The target is a LysR family transcriptional regulator from Pandoraea.

Target sequence: MPAAIRNSLLWIFDAFERNETYIHKRMFGADAAYLNGLQCLAVIDKDAPWDGLLVCTSHVHHAALIREMPALRAHPVLGKWLYVPQSDPSFEAVAQRAVALVLAGDPRIGIEPRPRGPRRPRKSGPPRSRGPA

Starting binder sequence: MDEDAVRKALIKLVAKISRGEKISRDEIREALKYLDSREDIREFFRALVKRMGNSEEIHHFDTQLDNIEDSPDSEEAKVEFLFYLVSNFAQKQ

Predicted structure:
Amino acid sequence: MPAAIRNSLLWIFDAFERNETYIHKRMFGADAAYLNGLQCLAVIDKDAPWDGLLVCTSHVHHAALIREMPALRAHPVLGKWLYVPQSDPSFEAVAQRAVALVLAGDPRIGIEPRPRGPRRPRKSGPPRSRGPA
Amino acid sequence: MDEDAVRKALIKLVAKISRGEKISRDEIREALKYLDSREDIREFFRALVKRMGNSEEIHHFDTQLDNIEDSPDSEEAKVEFLFYLVSNFAQKQ
């Protein structure tokens, strides 16, 4: 059997495929959508509370986003983010709305990734060794 | 923090994960009890992920630690986060 992506929720990101700024990254059994360099959404199809959609946001936006999508709640582990489990009756409607907000550039959704650590400074001077050619 | 106890806990977890053994929440909680600051916990998780993950997973992990709550309940959130990470490593075999 070919090695297929096992995340059953990847279809949520289908609307992003035509967006030139969209980048999909897989990590630790989750799939994340980045738009314009911001991590916006993640989907996970494991066991609760790792089952559903995470909306990447910050505490200041919780009340407004929950008012708009009442099924959202703070994730019990990643509590700065909002979450709706796949088992929620509103799951698909919330996912569609979250995707639409992201595509519209809603400023409440999207987290700048942590900068990558600096590489060791390069030593001045010419390289001392040459690899076999 | 007790560096010797932390190092022993890291080596034990890495060995179990490398053998595909399940890690319990209690084992993770025990490892974390010697870590008193967010930066100590970050360094421990980083060392674990570095031995078991790839560069993108390390970067994503660093980002996600900022999302764990800084509250009394955040101790269990740290246990659950590490439990999720190691469970996904152990199941990739």

All structures and binding effects described here are computed, not measured, and may be mistaken.

Round 1 makes E57D and E80L in the starting binder, and the variant ranks far lower. The binder's E57 originally lies against the target's M27 and F28 and hydrogen bonds to the F28 backbone, while its E80 rests on the target's V77. Aspartate may be too short for that hydrogen bond, but the variant has no reliable pose to inspect.

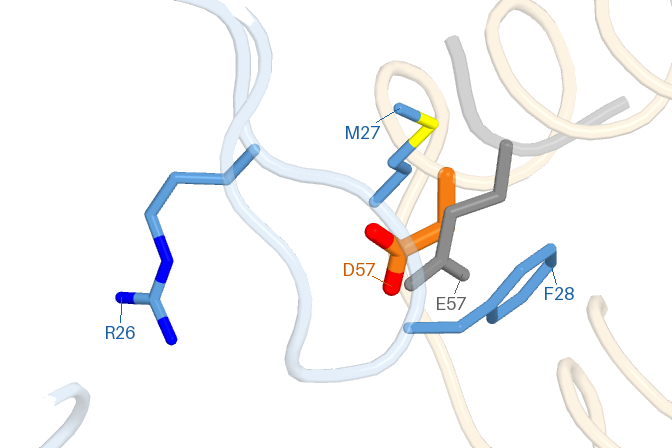
E57D near the target's R26, M27 and F28, with the old side chain gray, the new one orange and target residues blue. Throughout, dashed lines are the polar contacts of just the one model drawn; the text goes by what most predictions agree on, which may be fewer bonds.

Round 2 pairs E57D with E80I, and predicted binding is much weaker than at the start. Again the binder cannot be placed with confidence. The shared aspartate is a suspect, though both rounds also replace a charged side chain beside the target's V77 with a hydrophobic one.

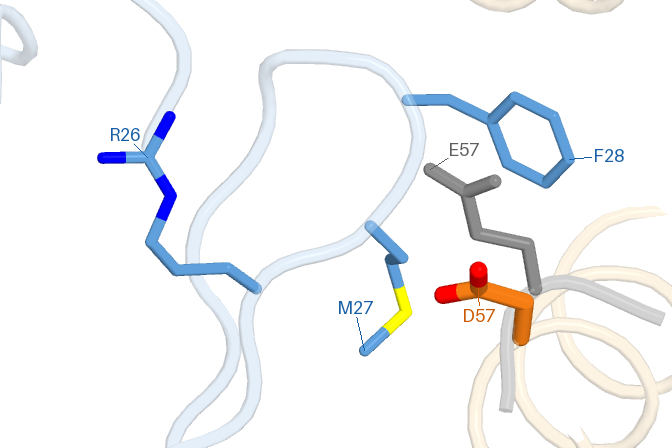
E57D, laid onto the earlier design's pose, near the target's R26, M27 and F28.

With Q64K and E80D in round 3, predicted affinity decreases sharply. The binder's Q64 normally hydrogen bonds to the target's Q39 and leans on W81. Lysine would bring a charge into this partly hydrophobic spot, and aspartate would shorten the reach toward V77. With the pose uncertain, either could be responsible.

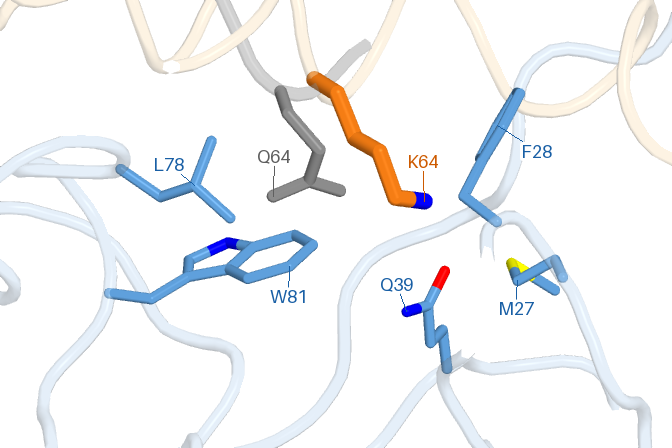
Q64K among the target's M27, F28, Q39, L78 and W81.

Round 4 tries E56A and A77H, which together rank far lower. Alanine cannot keep the salt bridge from the binder's E56 to the target's R116, and histidine may crowd the spot where the binder's A77 meets the target's V77. No dependable pose emerges to test either idea.

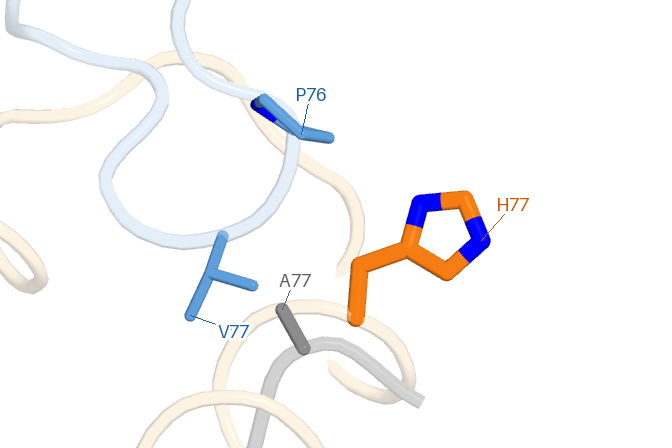
A77H, laid onto the earlier design's pose, beside the target's P76 and V77.

In round 5, E80R and Y84R make predicted binding much weaker. The binder's Y84 sits against the target's F28 and W50 and hydrogen bonds to the F28 backbone. Arginine probably substitutes poorly for that ring, although the placement is unresolved and the charge reversal at position 80 may also contribute.

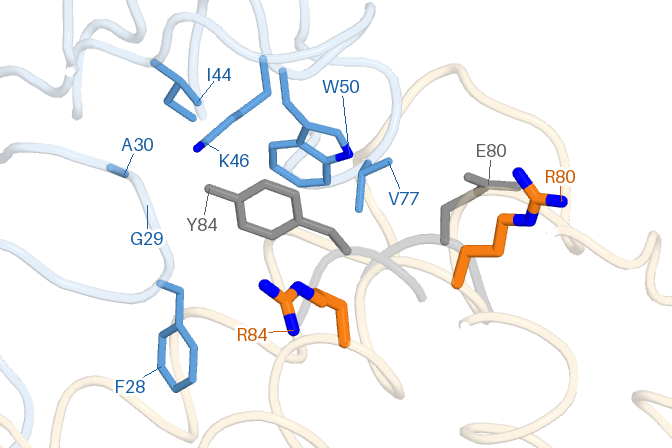
Y84R and E80R, laid onto the earlier design's pose, near the target's F28, K46, W50 and V77.

Round 6 introduces H59F and D70E, and the design ranks higher. The binder's H59 hydrogen bonded to the target's R114 backbone and touched R116. Phenylalanine gives up that bond and lies along P113, R114 and P115, plausibly because proline rings suit an aromatic face. Where D70 had no lasting contact, the longer E70 reaches the target's K80 and hydrogen bonds to the target's own H59. Either mutation could account for the gain, and both are carried forward.

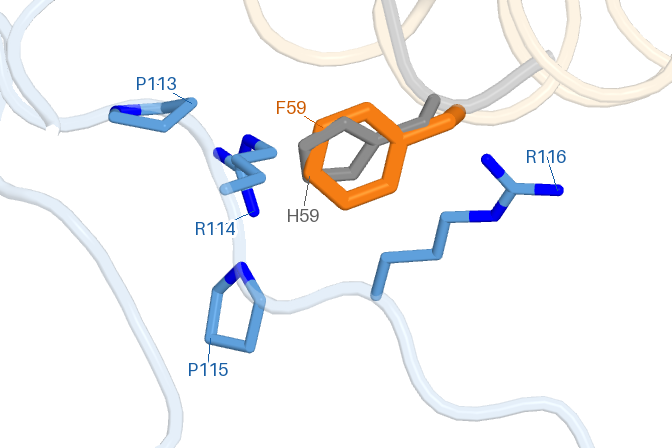
H59F beside the target's P113, R114, P115 and R116.

Round 7 adds E56Q and Q64N, and predicted affinity decreases relative to the best design so far. In that design, the binder's E56 forms its salt bridge with the target's K25, which neutral glutamine only grazes. Position 64 makes faint contact before and after, while the binder's N67 loses its backbone hydrogen bond with the target's G79. The missing charge pair is a plausible cause.

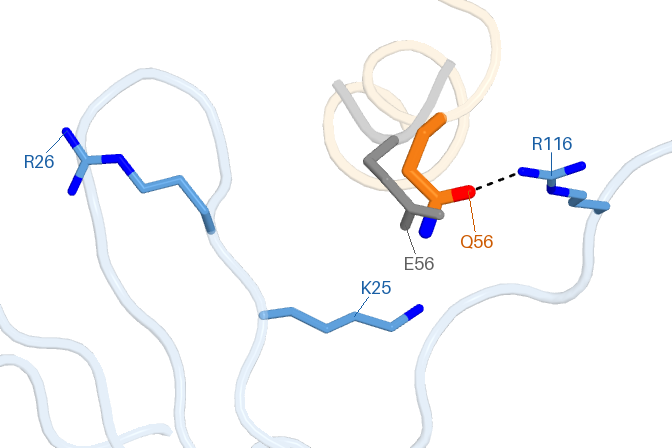
E56Q near the target's K25, R26 and R116.

E56V and L85I, in round 8, also rank lower. Valine trades the salt bridge to the target's K25 for contact with F28, and the neighboring binder residue E57 loses its hold on M27 and F28. Isoleucine meets F28 as leucine did, so the cost more likely arises around positions 56 and 57.

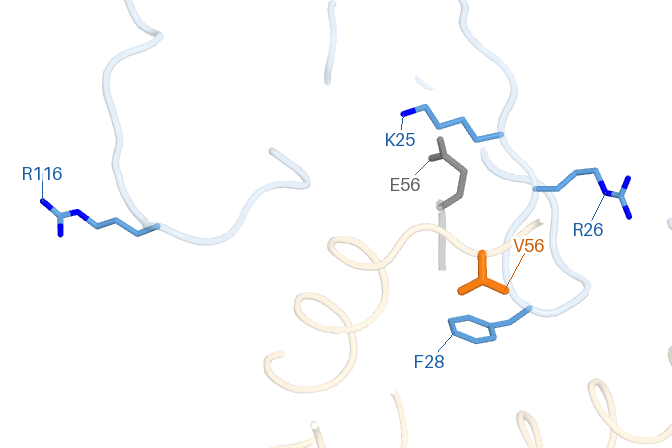
E56V near the target's K25, R26, F28 and R116.

Round 9 combines D62W and S71L, and predicted binding is far weaker. The binder's D62 has no stable target contact, and its loop residue S71 touches the target's V77. Both replacements are larger and more hydrophobic, but the variant yields no trustworthy pose and the cause remains open.

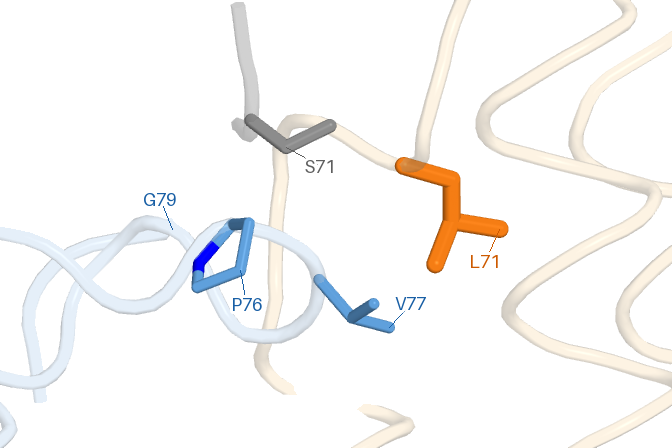
S71L, laid onto the earlier design's pose, near the target's P76, V77 and G79.

Predicted affinity increases with N67A and N88V in round 10. Alanine drops asparagine's side-chain hydrogen bonds to the target's G79 and K80, yet stays against L78 and W81 and bonds backbone to backbone with G79 and K80. A small residue thus seems sufficient here. Valine settles onto the target's F28 and G29, which N88 only brushed, and probably suits this nonpolar surface better. The pair is kept, despite the loss of hydrogen bonds from the binder's E57 and E70.

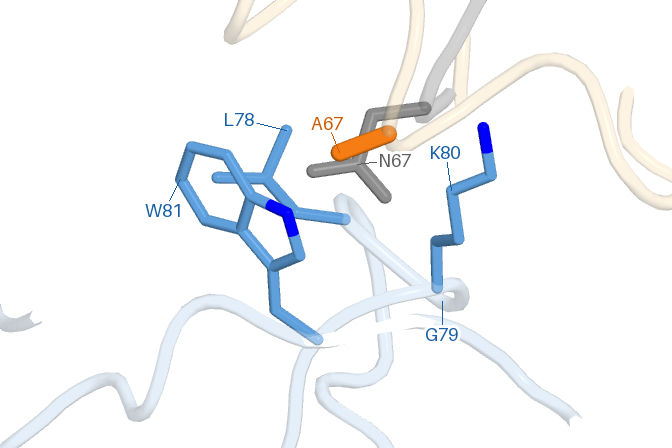
N67A against the target's L78, G79, K80 and W81.

Round 11 brings D2S and R46L, and the result ranks higher, becoming the best design so far. Binder position 2 has no steady target contact in either form. R46 had none either, but leucine lies against the target's R116, plausibly gaining nonpolar contact while removing a repelling charge. The binder's E57 regains its hydrogen bond to the F28 backbone, and Q64 bonds to the target's Q39 while leaving W81. The contacts point to R46L, though it is not tested alone.

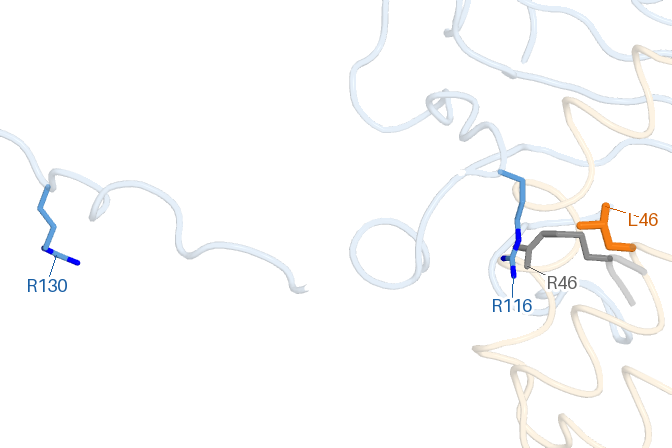
R46L near the target's R116 and R130.

With L46Y and H60E in round 12, predicted binding is weaker. Tyrosine keeps little of leucine's contact with the target's R116. The binder's H60 had nestled against the target's K25, M27 and Y34, hydrogen bonding to K25 and Y34, and glutamate retains none of this. Although its charge complements K25, the site appears to prefer a polar ring.

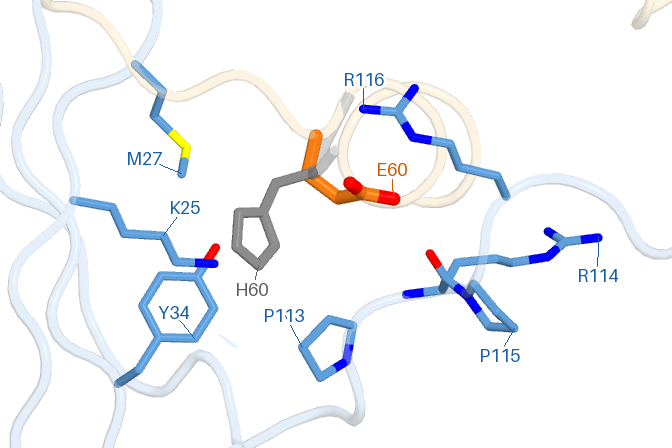
H60E with the target's K25, M27, Y34 and the stretch from P113 to R116.

Round 13 tests F61V and Q93S, and the ranking is essentially unchanged, so neither is kept. Valine preserves only a trace of phenylalanine's contact with the target's F28, and position 93 stays off the interface. New hydrogen bonds from the binder's S71 to the backbone of the target's V77 and G79 may offset this and other lost contacts.

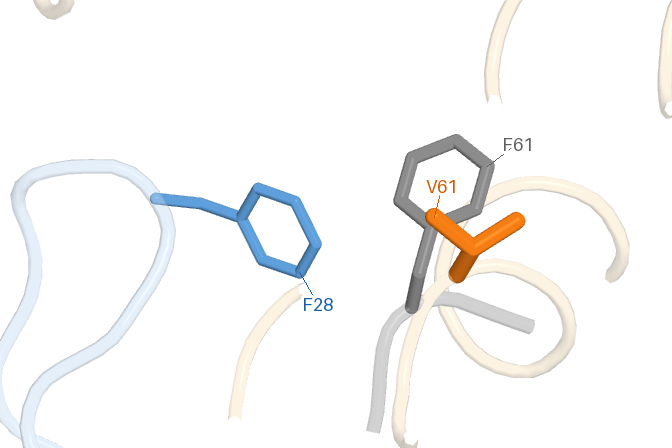
F61V beside the target's F28.

In round 14, E57T and Y84L decrease predicted affinity steeply. Threonine still touches the target's F28 but loses M27, and leucine keeps W50 but loses F28 and K46. Both original side chains hydrogen bonded to the F28 backbone, and neither replacement does. Together with the earlier variants at these positions, this suggests that reach and polar tips matter around F28.

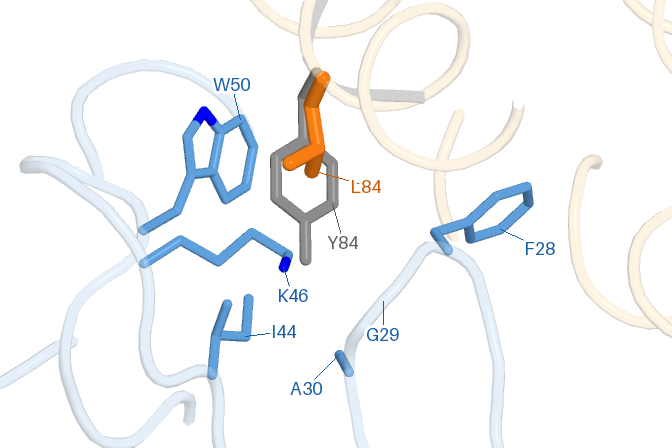
Y84L among the target's F28, G29, A30, I44, K46 and W50.

Round 15 makes F61Q and E70K, and the variant ranks far lower. Glutamine leaves the target's F28, and the binder's E57 also comes away from M27 and F28. K70 touches the target's H59 and K80 more than E70 did, but brings like charge near K80. Since valine was tolerated at position 61, polarity may matter more there than size, though the two mutations cannot be separated.

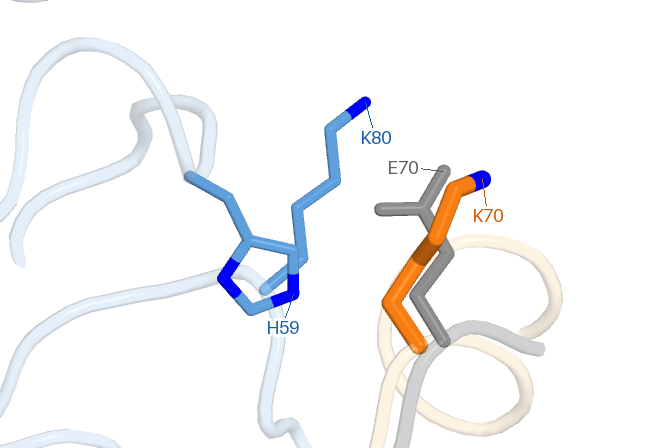
E70K beside the target's H59 and K80.

E70A and Q91F, in round 16, give weaker predicted binding. Alanine moves against the target's H59 and K80, but phenylalanine loses the hydrogen bond from the binder's Q91 to the target's K46 and finds no replacement contact. The binder's E56 and Q64 also lose their links to K25 and Q39. These polar losses probably outweigh the added packing.

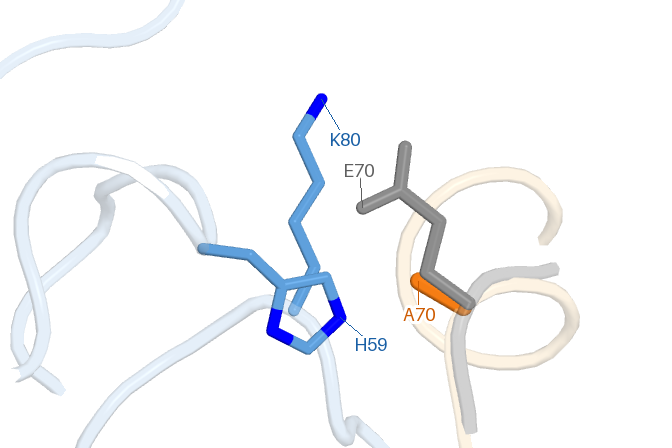
E70A beside the target's H59 and K80.

The best design overall comes from round 11 and carries D2S, R46L, H59F, N67A, D70E and N88V. It ranks far higher than the start, and its interface is predicted with confidence.

Final binder sequence: MSEDAVRKALIKLVAKISRGEKISRDEIREALKYLDSREDIREFFLALVKRMGNSEEIFHFDTQLDAIEESPDSEEAKVEFLFYLVSVFAQKQ

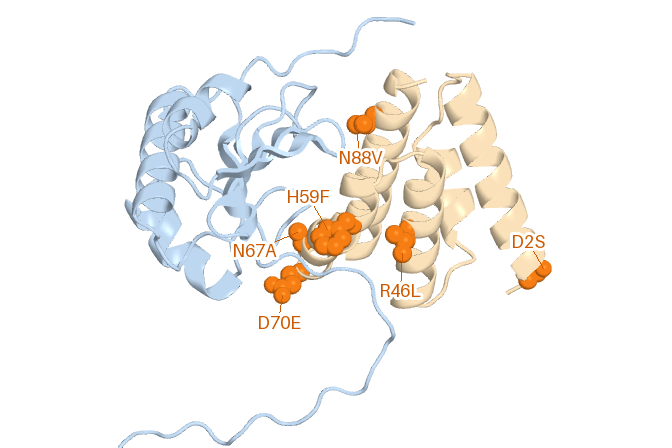
The final complex, with the target pale blue, the binder pale orange and side chains that differ from the start as orange spheres.

The predictions favor a binder that surrounds the target's F28 with nonpolar side chains, here V49, F61, L85 and V88, and hydrogen bonds to its backbone through E57 and Y84. Along the target's loop from V77 to W81, they favor a small residue at binder position 67 that permits backbone pairing, with A77, E80 and F81 against V77 and L78. The target's P115 appears to suit an aromatic residue at binder position 59, and its R116 a leucine at 46.

The favored polar partners are the binder's E56 for the target's K25, H60 for K25 and Y34, Q64 for Q39, D66 for R114 and Q91 for K46, with glutamate retained at position 70. The predictions discourage shortening E57, replacing Y84 or H60, removing the charge at 56, making position 61 polar, and adding bulk at 71 or 77. Every variant that replaces E80 also ranks far lower. Because all mutations come in pairs, these preferences for single positions remain inferences.